Biochemist: The site on this bacterial ester cyclase mixes charged side chains with aromatic and aliphatic ones. How does a nanobody cover the greasy parts without stranding charges away from water?

The target sequence is: MLHAFYRDYIDCLNRQDWDQLGRYVAGDVRHNGRLLGLSGYRSMLVKDFEDIPDLLFKIDRLACEPPLIAARLKFDCSPKGSFLGLAINGRRISFAENVFYEVTNGKIADVFSVIDKTAIEDQIGK

The starting nanobody is: EVQLVESGGGLVQPGGSLRLSCAASGFTFSDYIMGWFRQAPGQEREFVALISSKGSYTDYSDSARGRFTISRDNAKNTVYLQMNSLKPEDTGVYFCAAFNWSMFAEEPEDDYWGQGTQVTVSS

A model of the two together, with the target as the first chain:
């Protein structure tokens, strides 16, 4: 079932188990319209964890209607420097991501993501 | 102004080695994923290798794995590609690229690309 599949995928991300990412993510995966492929997708995630050492993906809401997965993810973390063009510099921020996934041949092939950047801006006081 | 300047290309015999360098300026190098791509005449540009911003993770195309090594020196703003056991099919223009990708970015950020350096593997 897609619920169990998605929870396992999120667990893989939180373990930073990059060798196993290909079990969940397609070789031709796209993120917000950009064709990254598995290598690009993996490298993107590594960079996010390097920039945000305390990054943890928490599922707040999850809905699955094959071939779609829709999730709301919650984050409470401290990016080391700039994050999405904002000078966070180690401050603790909380924000949400709303994301749709399309699953093809049992793997995530498209990711459509948006985060609540305004919430972050409000927290940093500018 | 962003610049990526490749060097180290040339003519080499099959089985030989080359070390490519890419000097970066105009951006915070240590924040970027760096990569090497290549393009043969009449072919699409293809992935060769990627290295994470801190250098903790590397990835390679199937054709490069075991023969090529990507590395970076963030103090010198330089990324390298050590190419060993070169074959005629490795011939092409090799491009350095810089990416500031994030799972959280809604819009694509600009990628940066060098002008390329020619590698020719021929007897």
């Amino acid at each position: 079932m897609l619920h169990a599949f998605y929870r396992d995928y999120i667990d893989c991300l939180n373990r930073q188990d990059w060798d196993q990412l290909g079990r969940y993510v397609a070789g031709d995966v796209r993120h917000n319209g950009r064709l990254l492929g598995l290598s690009g997708y993996r490298s993107m995630l590594v960079k996010d964890f390097e920039d945000i050492p305390d990054l943890l993906f928490k599922i707040d809401r999850l809905a699955c209607e094959p071939p779609l997965i829709a999730a709301r993810l919650k984050f409470d973390c401290s990016p080391k420097g700039s994050f999405l063009g904002l000078a966070i510099n180690g401050r603790r921020i909380s924000f949400a991501e709303n994301v749709f996934y399309e699953v093809t041949n049992g793997k995530i092939a498209d990711v459509f993501s948006v985060i609540d950047k305004t919430a972050i801006e409000d927290q940093i006081g500018k | 102004e962003v610049q990526l300047v490749e060097s180290g290309g040339g003519l080499v015999q099959p089985g030989g080695s080359l070390r490519l360098s890419c000097a970066a300026s105009g951006f915070t190098f240590s924040d970027y994923i760096m990569g090497w791509f290549r393009q043969a005449p009449g072919q699409e540009r293809e992935f060769v290798a990627l290295i994470s911003s801190k250098g903790s993770y590397t990835d390679y195309s199937d054709s490069a794995r075991g023969r090529f090594t990507i590395s970076r020196d963030n103090a010198k703003n330089t990324v390298y590609l050590q190419m060993n056991s070169l074959k005629p099919e490795d011939t092409g223009v090799y491009f350095c690229a810089a990416f500031n990708w994030s799972m959280f970015a809604e819009e694509p950020e600009d990628d940066y690309w060098g002008q390329g350096t020619q590698v020719t593997v021929s007897s």

Structural biologist: It begins with CDR2 against a target helix and CDR3 reaching between that helix and nearby strands and loops. The structures are models, and each change's effect on binding is computed, not measured. Numbering runs sequentially along each chain, without an antibody scheme.

Biochemist: What does p.Phe104His + p.Ala105Gln do in CDR3?

Structural biologist: It brings a large predicted loss. Binder Phe104 nestles among target Leu55, Phe75, Phe83, Leu84, Phe95 and Ile115, whereas histidine lies against target Asp51 instead. Gln105 also loses alanine's backbone hydrogen bond to target Asn32. A polar ring probably suits that hydrophobic pocket poorly, though either change could contribute.

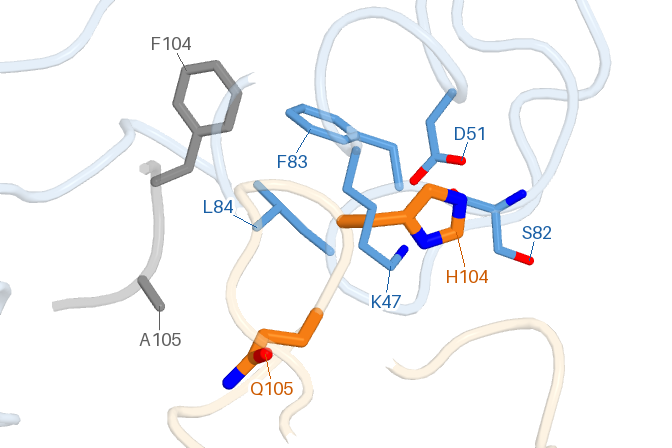
The p.Phe104His + p.Ala105Gln changes, with the old binder overlaid on the new pose, old side chains gray, new ones orange, and target residues including Asp51, Phe83 and Leu84 blue. Dashes in these pictures mark polar contacts in a single prediction; only those that persist from model to model count as bonds in the text.

Biochemist: And p.Tyr57Ser + p.Phe104Tyr?

Structural biologist: Predicted affinity is far lower. The binder cannot be placed reliably, so its new contacts are unknown. Serine removes the CDR2 ring that lies against target Trp18, Arg42 and Val46, while tyrosine at 104 adds a hydroxyl that may be costly to bury.

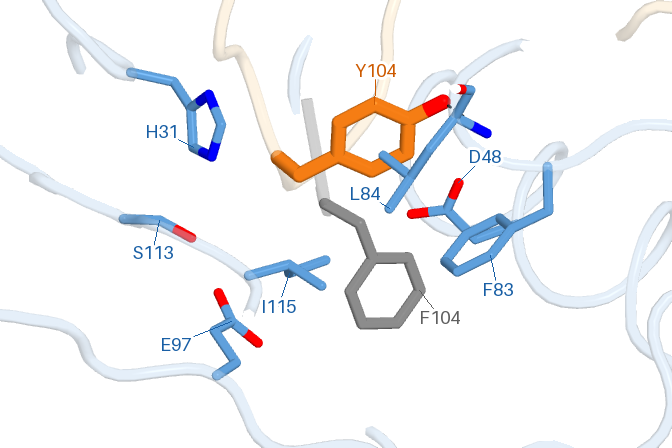
The p.Phe104Tyr change, with target Asp48, Phe83 and Ile115.

Biochemist: How about p.Gly55Ala + p.Phe104Val?

Structural biologist: That is predicted to be strongly deleterious, again without a dependable binding geometry. Binder Gly55 in CDR2 only grazes target Glu50 beforehand. Valine keeps position 104 hydrophobic but is presumably too short to replace the ring.

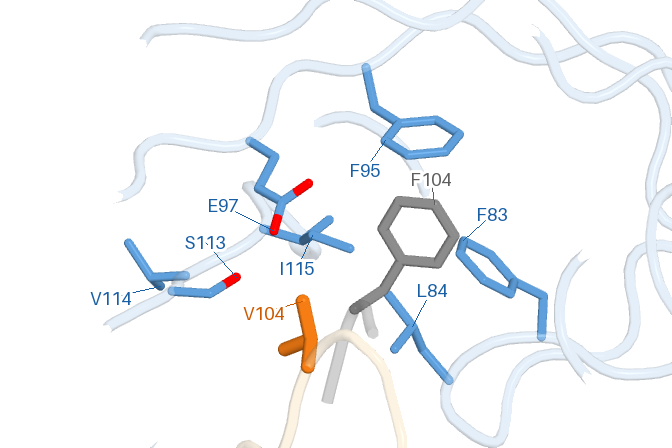
The p.Phe104Val change, with target Phe83, Phe95 and Ile115.

Biochemist: What happens with p.Ser102Gly + p.Met103Val?

Structural biologist: A large loss is predicted. In CDR3, glycine gives up serine's hydrogen bond to target Asp48. Valine still touches target Met44 and Leu45, but lacks methionine's contact with Tyr41 and its backbone bond to His31. A shorter, branched side chain beside a flexible glycine may seat the loop less well.

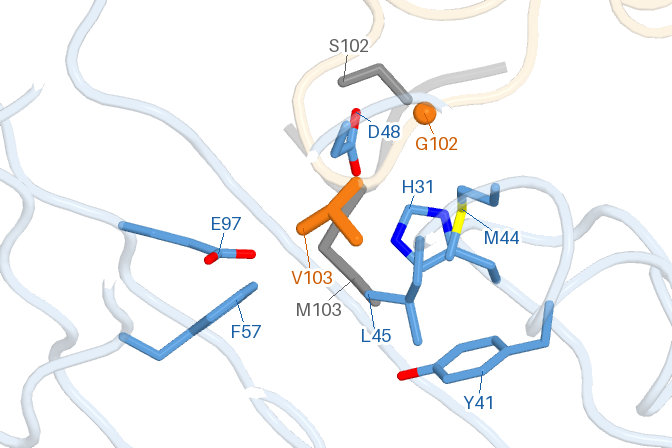
The p.Ser102Gly + p.Met103Val changes, with target His31, Tyr41, Met44 and Asp48.

Biochemist: And p.Ser56Thr + p.Phe104Met?

Structural biologist: Predicted affinity is much lower. No trustworthy arrangement emerges, so I cannot say whether threonine keeps the hydrogen bond from CDR2 Ser56 to target Glu50. Methionine is greasy but flexible, and may be a poor substitute for a flat, rigid ring.

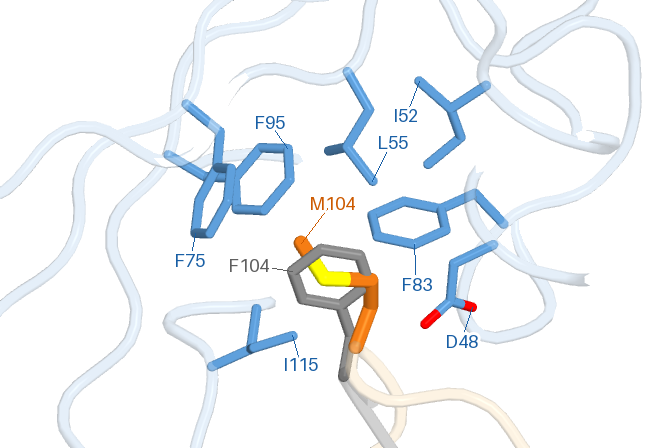
The p.Phe104Met change, with target Leu55, Phe75 and Phe95.

Biochemist: How does p.Ser102Asn + p.Glu106Tyr fare?

Structural biologist: It is predicted to be deleterious, so the starting nanobody remains the best design so far. Asn102 loses serine's hydrogen bond to target Asp48. Tyr106 still meets target Val114, but without glutamate's backbone bond to Asn32. These larger CDR3 residues appear to offer little in return.

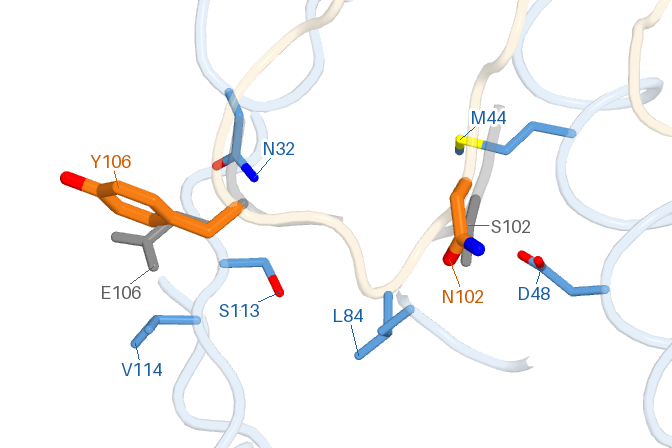
The p.Ser102Asn + p.Glu106Tyr changes, with target Asn32, Asp48 and Val114.

Biochemist: What about p.Asp31Arg + p.Lys54Ser?

Structural biologist: Predicted affinity is higher, and both changes carry forward. In CDR2, Ser54 hydrogen-bonds to target Glu50, which lysine leaned on and bonded through the backbone. In CDR1, Arg31 loses aspartate's backbone bond to target Lys47 and puts a positive charge near that lysine. This looks unfavorable, so the contacts do not readily explain the gain.

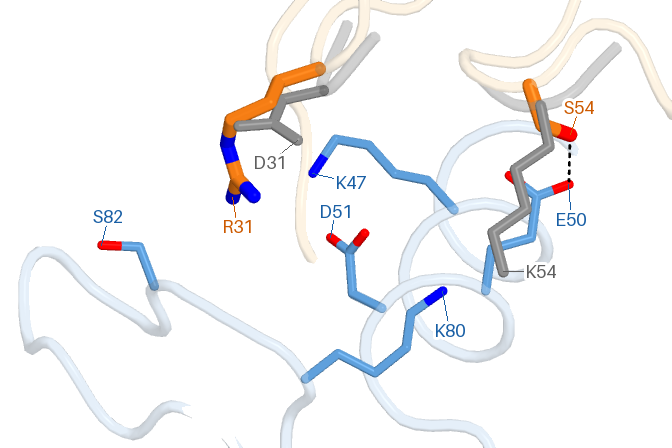
The p.Asp31Arg + p.Lys54Ser changes, with target Lys47, Glu50 and Asp51.

Biochemist: On that background, what does p.Ile33His + p.Ser53Gln do?

Structural biologist: It gives a large predicted loss. His33 in CDR1 keeps isoleucine's contacts with target Ser43 and Lys47 and adds a hydrogen bond to Ser43. Binder position 53 switches its hydrogen bond from target Glu50 to Asp51, while binder Phe104 loses touch with target Leu84. Perhaps the new bonds fail to repay the cost of stripping water from polar groups.

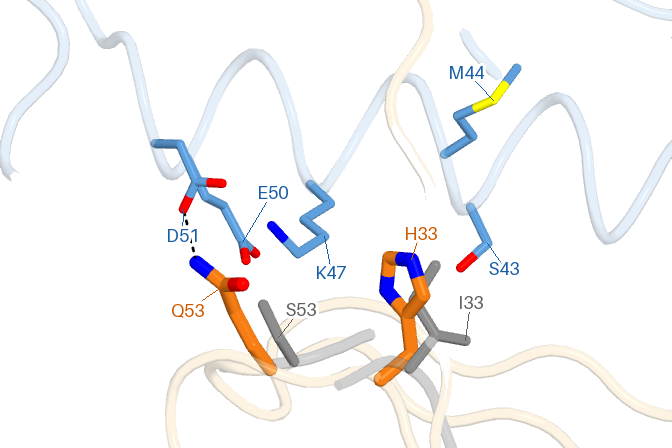
The p.Ile33His + p.Ser53Gln changes, with target Ser43, Lys47, Glu50 and Asp51.

Biochemist: And p.Phe104Val + p.Glu106Asp?

Structural biologist: This variant is predicted to be strongly deleterious. Its placement is too uncertain to read contacts from. Both CDR3 side chains shorten, and an underfilled pocket at binder position 104 is a plausible cause, but aspartate's effect cannot be separated.

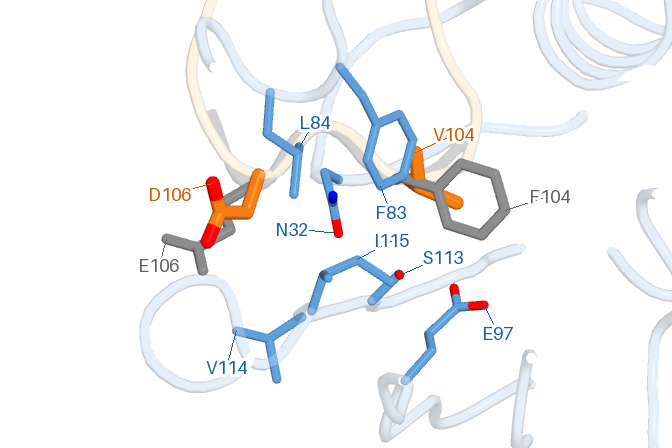
The p.Phe104Val + p.Glu106Asp changes, with target Asn32, Phe83, Val114 and Ile115.

Biochemist: What comes of p.Ile33Thr + p.Glu106Asp?

Structural biologist: Predicted affinity is lower. Thr33 trades isoleucine's close fit against target Ser43 and Lys47 for a hydrogen bond to Ser43. Asp106 forms a salt bridge with target Lys117, leaving Asn32 and Val114. The new polar contacts may not make up for the lost packing.

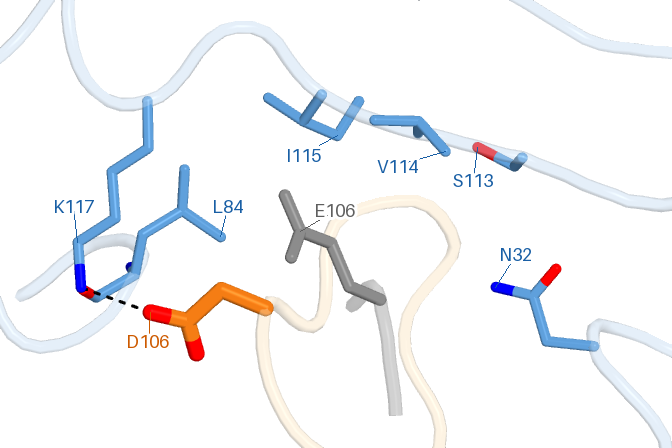
The p.Glu106Asp change, with target Asn32, Val114 and Lys117.

Biochemist: How about p.Ser52Thr + p.Tyr57Leu in CDR2?

Structural biologist: The pair is predicted to be beneficial, giving a new best design so far. Ser52 only skims the target helix, whereas threonine, with its extra methyl, rests against target Ser43 and Val46. Leu57 keeps tyrosine's contacts with target Arg42 and Val46, minus the hydrogen bond to Arg42. Binder Ser53 also loses its bond to target Glu50, so a snugger fit may outweigh hydrogen bonding here.

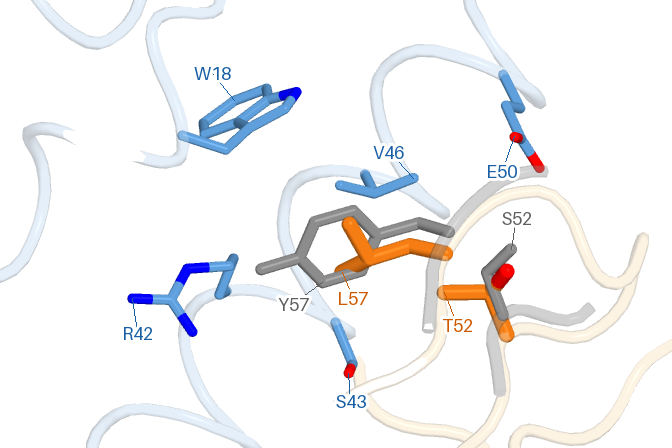
The p.Ser52Thr + p.Tyr57Leu changes, with target Arg42, Ser43 and Val46.

Biochemist: What does p.Ser56Ile + p.Phe104Met give?

Structural biologist: A large predicted loss. Isoleucine has no hydroxyl to maintain serine's bond to target Glu50. Met104 lacks the ring's pocket contacts and merely brushes target Leu84, so both CDR2 and CDR3 give something up.

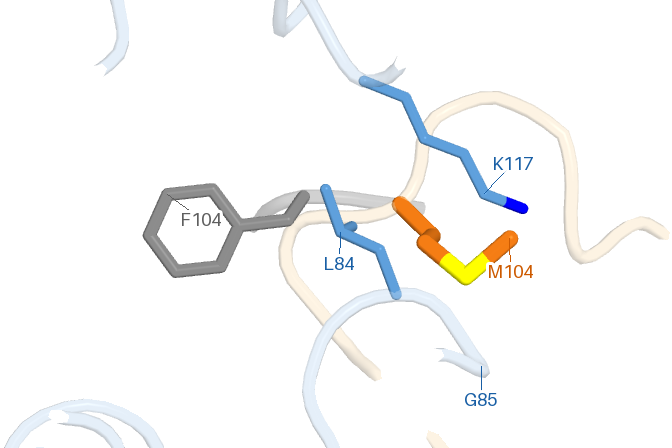
The p.Phe104Met change, with the old binder overlaid on the new pose, and target Leu84, Gly85 and Lys117.

Biochemist: And p.Ser53Pro + p.Glu106Asp?

Structural biologist: That is a predicted gain, and both changes are kept. Pro53 settles against target Lys47, which serine hardly reached, and binder Trp101 gains a backbone hydrogen bond to the same lysine. Asp106 retains contact with target Val114 but loses the backbone bond to Asn32. Proline may also stiffen CDR2 helpfully, although no variant isolates it.

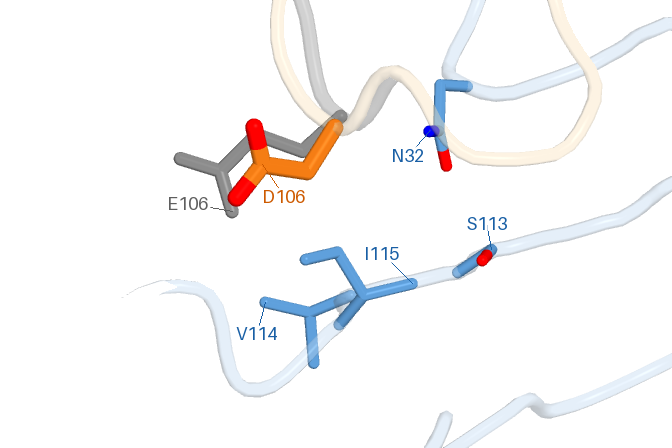
The p.Glu106Asp change, with target Asn32, Ser113 and Val114.

Biochemist: What happens with p.Pro53Ser + p.Trp101Phe?

Structural biologist: Predicted affinity is far lower. Ser53 still touches target Lys47, and Phe101 in CDR3 meets target Arg34, Leu36, Gly40 and Met44, as tryptophan does. However, its backbone bond to Lys47 disappears, and binder Asp106 leaves target Val114. Binder Arg31 gains a salt bridge to target Asp51 but approaches the like-charged Lys47. These shifts only partly explain so large a drop.

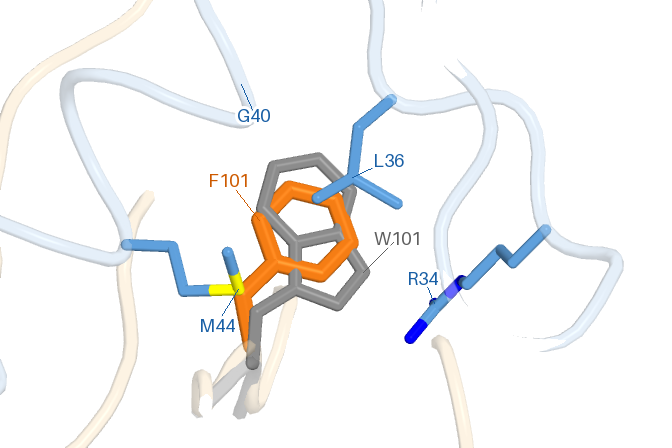
The p.Trp101Phe change, with target Arg34, Leu36, Gly40 and Met44.

Biochemist: How does p.Arg31Ser + p.Asp106Gln compare?

Structural biologist: It is predicted to be neutral, and the best design so far stands. Either residue at binder position 31 makes only glancing contact with target Lys47. Gln106 keeps target Val114 and reaches Ile115, hydrogen-bonding to its backbone, with no evident net benefit.

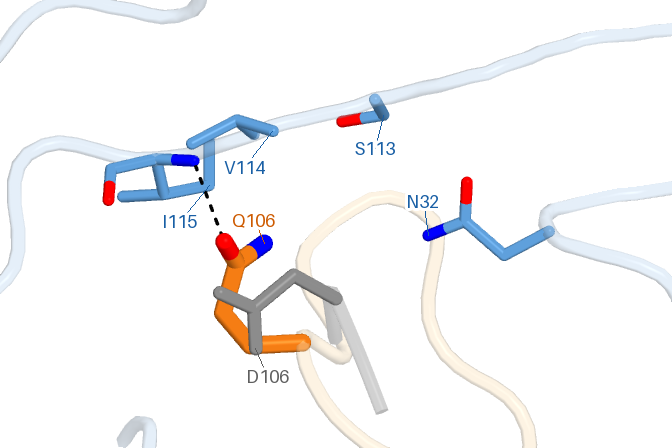
The p.Asp106Gln change, with target Val114 and Ile115.

Biochemist: And p.Phe104Met + p.Asp111Trp?

Structural biologist: That is predicted to be strongly deleterious. Methionine occupies the pocket this time, but misses target Asp48 and Ile52. Trp111 in CDR3 gives up aspartate's salt bridge with target Arg34 and scarcely reaches Leu35. Binder Trp101 also loses its contact with target Gly40 and its bond to Lys47, suggesting a wider disturbance of the loop.

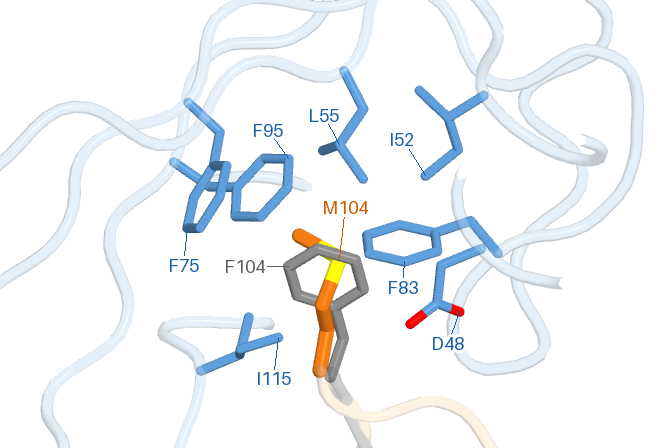
The p.Phe104Met change, with target Asp48, Ile52, Phe75 and Phe95.

Biochemist: Which design is best overall?

Structural biologist: The one carrying p.Asp31Arg + p.Ser52Thr + p.Ser53Pro + p.Lys54Ser + p.Tyr57Leu + p.Glu106Asp. Its predicted affinity is far higher than the starting nanobody's, and its interface is modelled with confidence.

Its sequence is: EVQLVESGGGLVQPGGSLRLSCAASGFTFSRYIMGWFRQAPGQEREFVALITPSGSLTDYSDSARGRFTISRDNAKNTVYLQMNSLKPEDTGVYFCAAFNWSMFADEPEDDYWGQGTQVTVSS

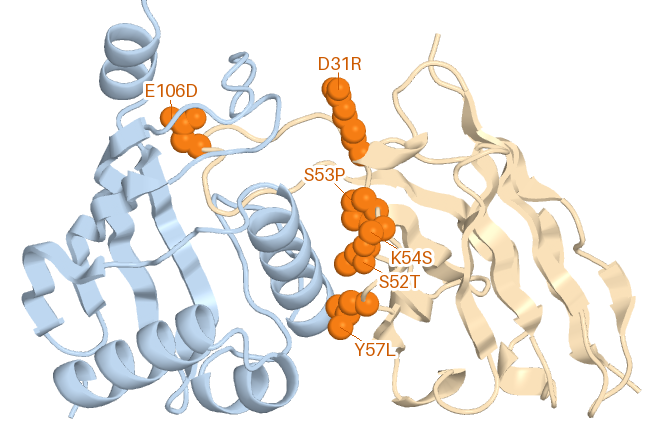
The whole final complex, with the target pale blue, the binder pale orange and side chains that differ from the start as orange spheres.

Biochemist: So what does this target want from a binder?

Structural biologist: The predictions favor a hydrophobic CDR3 core: Phe104 in the aromatic-lined pocket, Met103 reaching target Tyr41, and Trp101 across target Leu36 and Met44. Around it, they favor polar partners for the target's charges, with binder Ser102 at Asp48, Asn100 at Lys47, Asp111 at Arg34 and Asp59 at Arg42.

Along the target helix, they favor compact side chains with nonpolar surface, namely binder Ile33, Thr52, Pro53 and Leu57, with small hydroxyl-bearing residues at 54 and 56 facing target Glu50. Binder positions 31 and 106 appear more tolerant.

Because the changes come in pairs, these individual preferences are inferences. The clearest warning is against replacing binder Phe104, since every variant that does so shows a large predicted loss. The predictions also discourage shrinking binder Trp101 or Met103, giving up Ser102's hydrogen bond, or exchanging Ile33 for a polar residue, even one that makes a new hydrogen bond.